# A nanobody against a ThiamineS protein from Synergistales

The surface this nanobody covered on its target, a ThiamineS protein from Synergistales, combined helices and loops. It presented an exposed tryptophan and tyrosine, flanked by lysines, arginines and a glutamate.

Target sequence: MYVWVTVRLKGQLCWYDKERRRELTLEATSLTVRTILQKLGIPESELYMATVDGAKTSLDQPLKDGATVELLPAIGGG

Starting nanobody: QVQLQESGGGLVQAGGSLRLSCAVSGSTSGIFVMDWYRQAPGKQRELVASLINGRTTYYADSVKGRFTITRDNAKNTVYLQMNSLKPEDTAVYYCHAGRPLYPGSDDFEEYWGQGTQVTVSS

All structures and binding effects described here were computed, and none was measured. Numbering is sequential along each chain, without an antibody scheme. Every mutation was in the nanobody, and each variant was built on and compared with the template, the best design up to that point.

## CDR2 along Y16 and K18

Nanobody T56 packed against target Y16. Replacing it with tryptophan, T56W, left the ranking about level. The indole kept that contact and reached target P43, but the salt bridge from nanobody R55 to target E46 disappeared, perhaps offsetting the added packing.

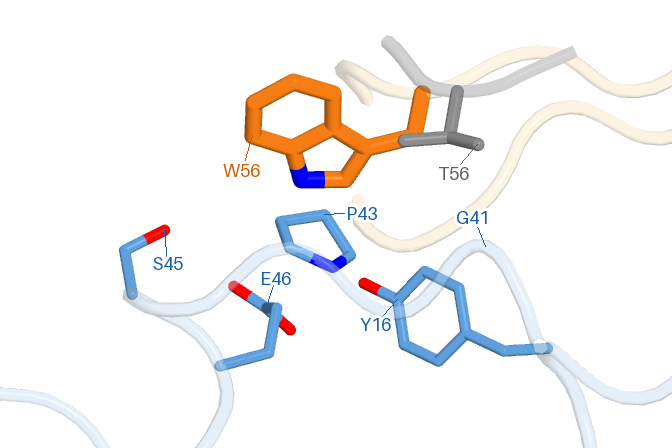
T56W near target Y16, P43 and E46, with the old side chain gray, the new one orange and target residues blue. Throughout, dashed lines are the polar contacts of just the one model drawn; the text counts only contacts that most of the models share.

Y58F removed the hydroxyl from a tyrosine lying against target K18. The predicted effect was neutral. Phenylalanine made the same contact, suggesting that the hydroxyl contributed little.

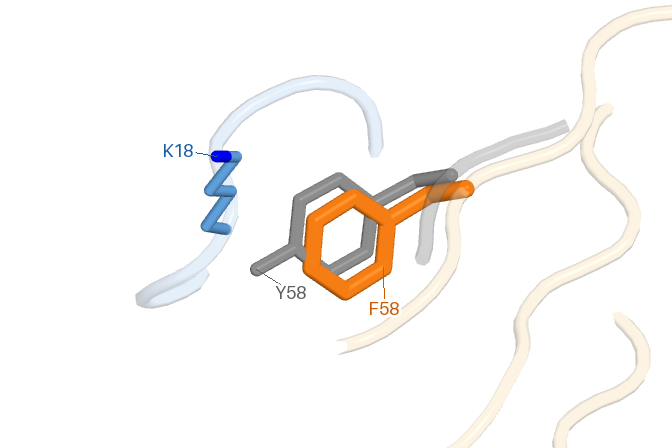
Y58F beside target K18.

## CDR3 and the residues around it

P103L and D106M came together. P103 rested on target I75, while D106 formed salt bridges with target K10 and R22 and hydrogen-bonded to the G11 backbone. This variant ranked lower. Leucine still touched I75, and methionine packed against K10 and R22, but the salt bridges and the G11 bond were gone, as was the distant R55 salt bridge. Losing the charge was a plausible cause, although the pairing left that open.

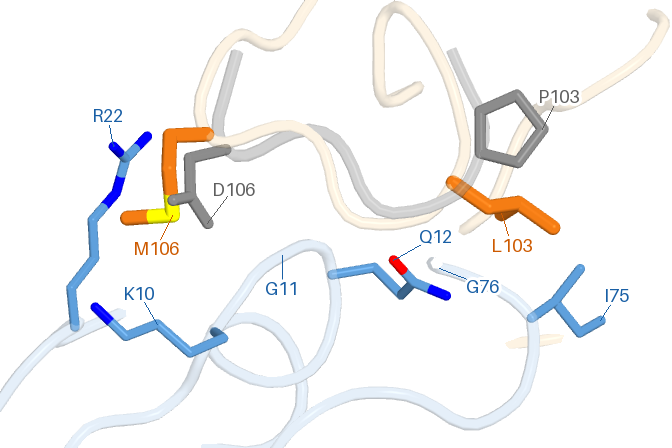
P103L and D106M with target K10, G11, R22 and I75.

M34I changed a residue with no consistent target contact, and its companion G98A altered a glycine that only grazed target W15. Predicted binding was essentially unchanged. A98 settled against W15 and I34 stayed out of the interface, while nanobody F108 lost touch with target C14 and R22.

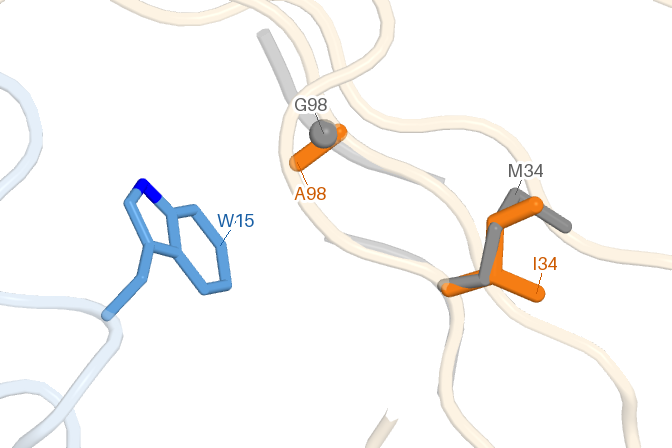
M34I and G98A in the region of target W15.

G98A was then tried alone, at the same fringe of W15. It ranked alongside the template, which remained the starting design. The methyl group again met the indole, with no evident benefit.

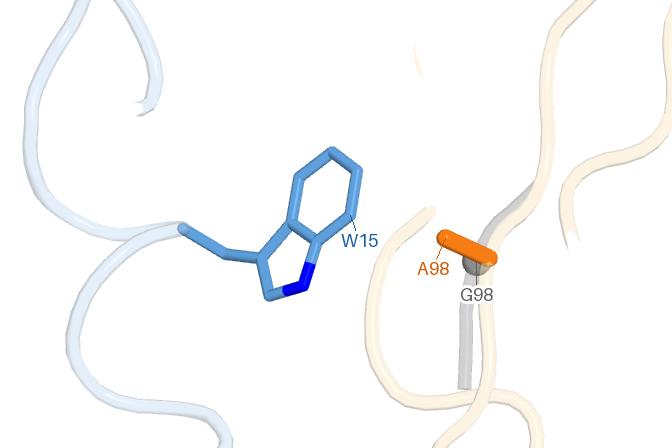
G98A next to target W15.

D106Q put a neutral amide in place of the carboxylate between target K10 and R22. It was predicted to weaken binding. Glutamine lay against K10 and kept the main-chain hydrogen bond to R22, but lost the salt bridges and the G11 bond. This lone mutation pointed to the carboxylate as an important anchor.

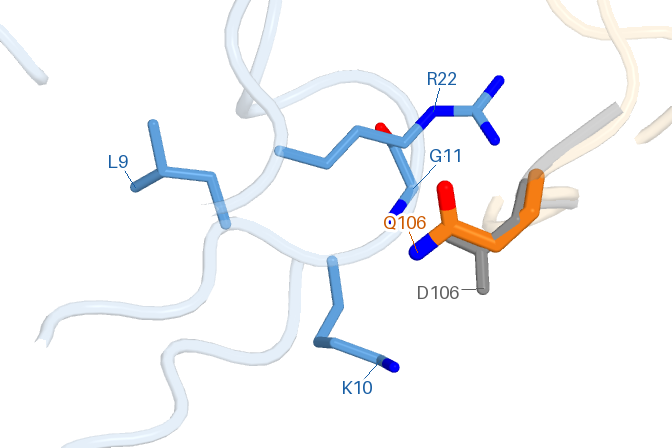
D106Q among target K10, G11 and R22.

## CDR1 and the W15 patch

Nanobody F32 lay across target Q12, W15 and Y16. With F32R, the design was inferior by the score. Arginine retained only the W15 contact, probably because a flexible, charged chain filled this aromatic site less well than a ring.

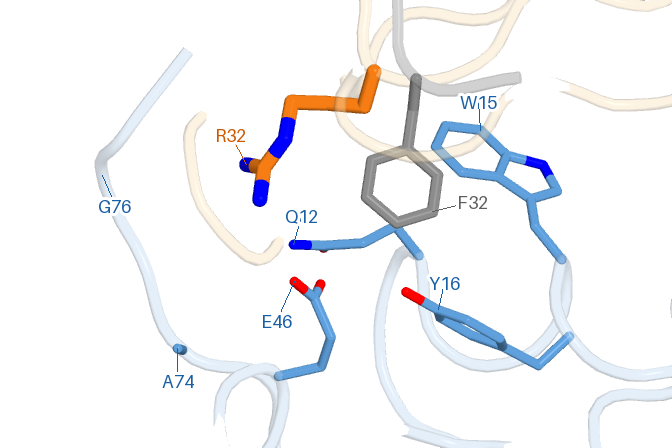
F32R facing target Q12, W15 and Y16.

The next variant combined F32Y, at that same site, with V33I, where valine touched target W15. The predicted effect was positive, and both mutations entered the template. Tyrosine preserved the ring's packing, extended it to target E46, and hydrogen-bonded to Y16 and E46. I33 stayed on W15, and nanobody P100 gained contact with Q12. The new hydroxyl offered an attractive explanation, but neither mutation was tested separately.

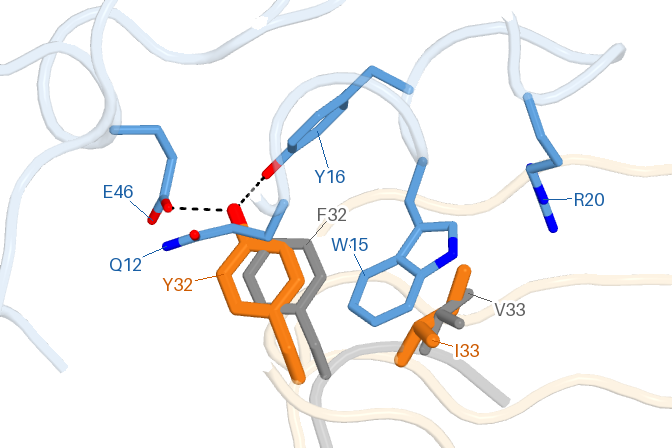
F32Y and V33I with target Q12, W15, Y16 and E46.

D35N neutralized the aspartate that formed a salt bridge with target R20. The change was computed to be unfavorable. Asparagine managed a hydrogen bond to R20, but nanobody S50 lost its own bond to that arginine, and P100 and F108 lost some packing. The charge pair may have helped hold the surrounding contacts in place.

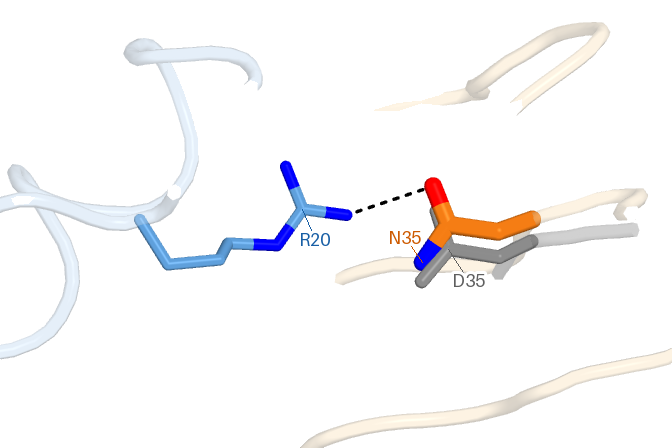
D35N opposite target R20.

G98A, at the glycine skimming target W15, was now applied to the template carrying Y32 and I33. It ranked far lower. A98 and nanobody H96 both packed on W15, but P100 came away from target Q12, P103 from I75 and F108 from C14. Since alanine had been tolerated earlier, the larger CDR1 side chains may have left CDR3 too little room to accommodate it.

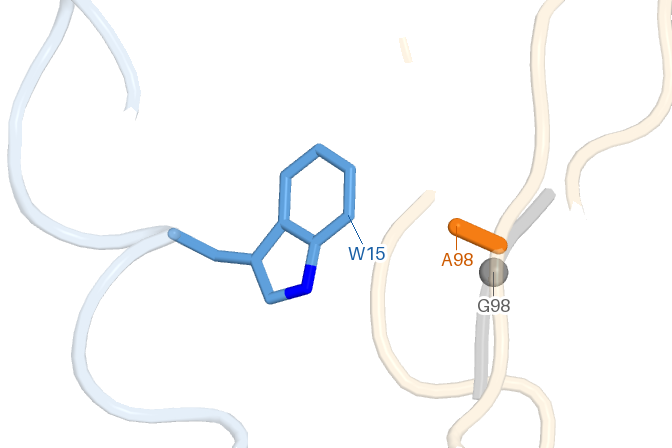
G98A and target W15, on the template containing Y32 and I33.

## The aromatic patch and its flanking loops

I52M replaced an isoleucine packed on target Y16, while D106E lengthened the acid bridging K10 and R22. Together they were predicted to weaken binding. Methionine still met Y16, and glutamate retained the salt bridges and hydrogen bonds, so the contacts did not explain the decline. Either mutation could have been responsible.

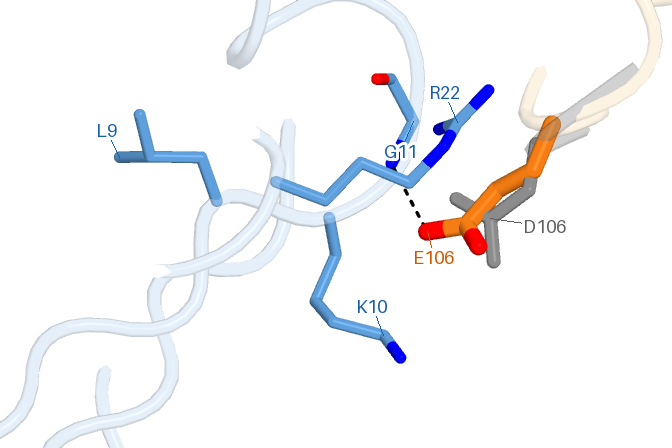
D106E with target K10, G11 and R22.

Y32R exchanged the ring that touched target Q12, W15, Y16 and E46 for arginine. The predicted effect was strongly negative. Only the W15 contact survived, and P100 also left Q12. As with F32R, the site appeared to need an aromatic ring, and this time the tyrosine's hydrogen bonds were forfeited too.

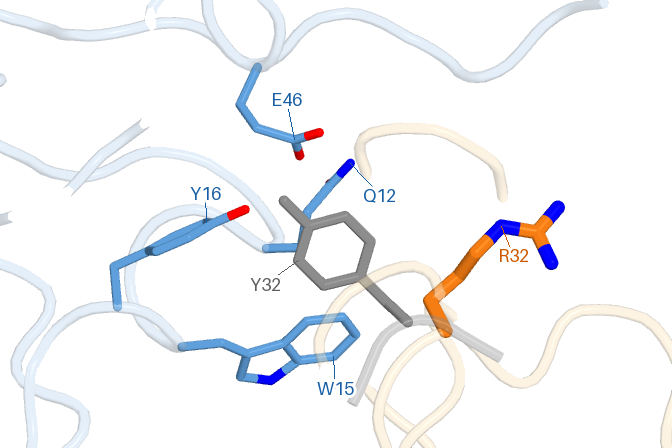
Y32R near target Q12, W15, Y16 and E46.

D106Y introduced a bulky, neutral side chain where aspartate engaged target K10, G11 and R22. The variant was far inferior by the score. Its placement on the target was too uncertain to interpret contacts, although the outcome was consistent with a need for a compact acid here.

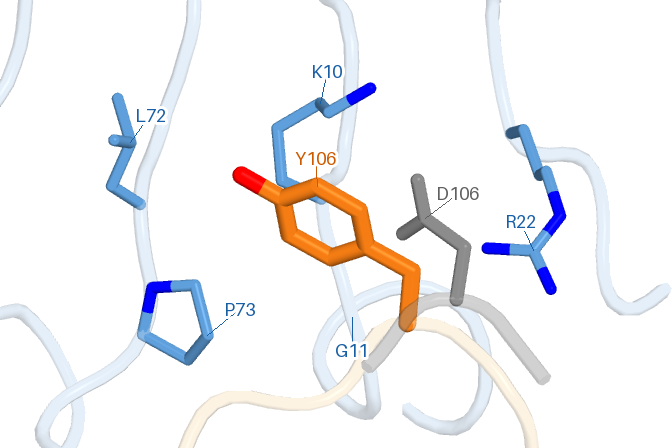
D106Y laid onto the earlier design's pose, near target K10, G11 and R22.

N53L and P103S altered, respectively, an asparagine hydrogen-bonded to target E46 and the proline on I75. The pair was computed to be unfavorable. Leucine touched E46 but could not hydrogen-bond to it. Serine kept the I75 contact and bonded to the backbone of target A74 and G76, while nanobody G104 gained a main-chain bond to Q12. Those additions may not have repaid the loss of the E46 bond or of proline's rigidity.

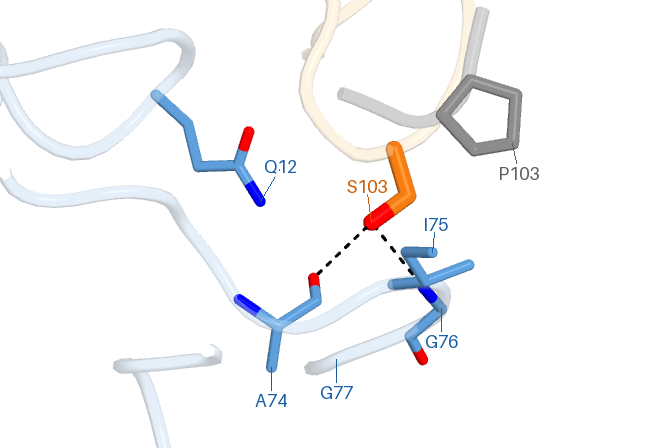
P103S beside target A74, I75 and G76.

Y58N shortened the tyrosine resting on target K18 to a small amide. This variant ranked higher and became the template. Asparagine still touched K18 and added a hydrogen bond to the target Y16 backbone. K18 also gained packing with nanobody L47, a hydrogen bond to the Y59 backbone and a salt bridge with D61. Removing the ring, which Y58F had retained, probably let the lysine reach these partners.

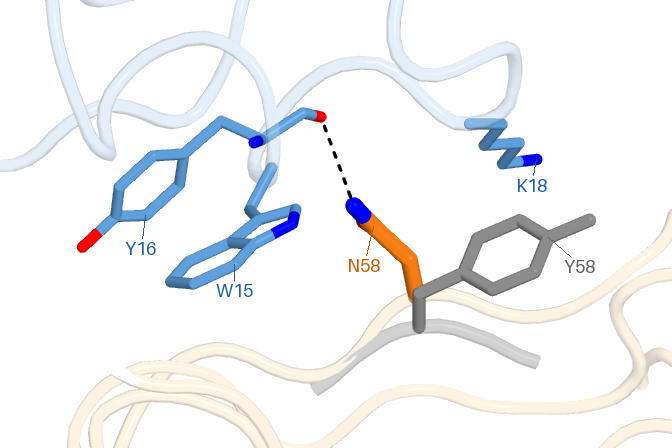
Y58N with target W15, Y16 and K18.

P100W enlarged a proline packed on target Q12 and W15, and D106K reversed the charge facing K10 and R22. The combination was predicted to weaken binding greatly. The nanobody adopted a different pose, with W100 against target Y48, L72, P73 and I75, and K106 near T51 and G54. Charge repulsion, added bulk or both could have displaced it.

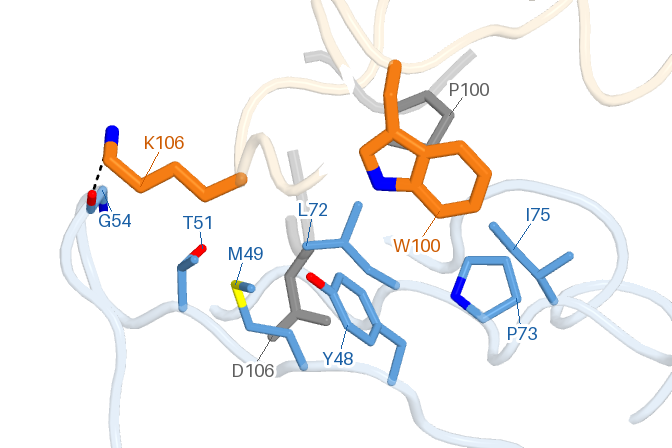
P100W and D106K near target Y48, T51, G54, L72, P73 and I75, with the old binder laid onto the new pose.

T56L placed leucine where threonine met target Y16. The predicted effect was negative. Like tryptophan before it, leucine also reached P43, but nanobody Y32 lost its packing against E46. Both larger residues thus coincided with a lost E46 contact, which may explain why neither helped.

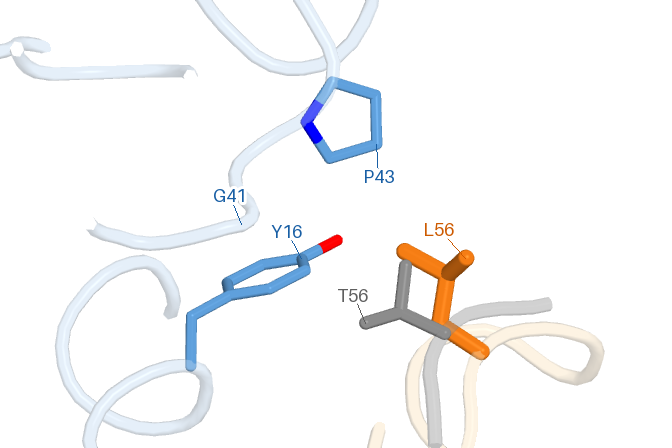
T56L between target Y16, G41 and P43.

## The interface as a whole

The best design carried F32Y, V33I and Y58N. It ranked far higher than the starting nanobody, and its interface was predicted with confidence.

Final nanobody: QVQLQESGGGLVQAGGSLRLSCAVSGSTSGIYIMDWYRQAPGKQRELVASLINGRTTNYADSVKGRFTITRDNAKNTVYLQMNSLKPEDTAVYYCHAGRPLYPGSDDFEEYWGQGTQVTVSS

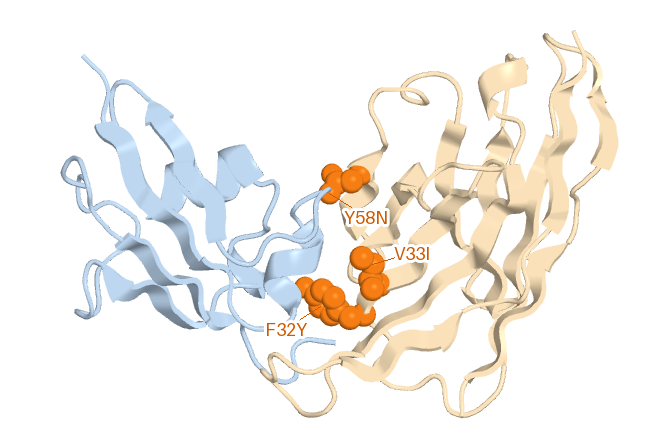
The final complex, with the target pale blue, the nanobody pale orange and the side chains that differ from the start as orange spheres.

The predictions favored an aromatic residue at nanobody position 32, covering target Q12, W15 and Y16. Tyrosine, which also reached E46, did best in combination with I33. In the final model, I33, P100 and F108 packed around W15, and I52 and T56 against Y16.

Around this core, the modelled interface favored acids facing the target's basic residues: D35 for R20, D106 for K10 and R22, and D61 for K18. Position 58 was best served by a small polar side chain that could bond to the Y16 backbone and leave room for K18.

The computed results argued against arginine at 32, removal of the negative charge at 35 or 106, and alanine at 98 once Y32 and I33 were present. Extra bulk at 56 brought no gain. I52, N53, P100 and P103 were changed only in pairs that ranked lower, so the predictions favored keeping them without establishing their individual importance.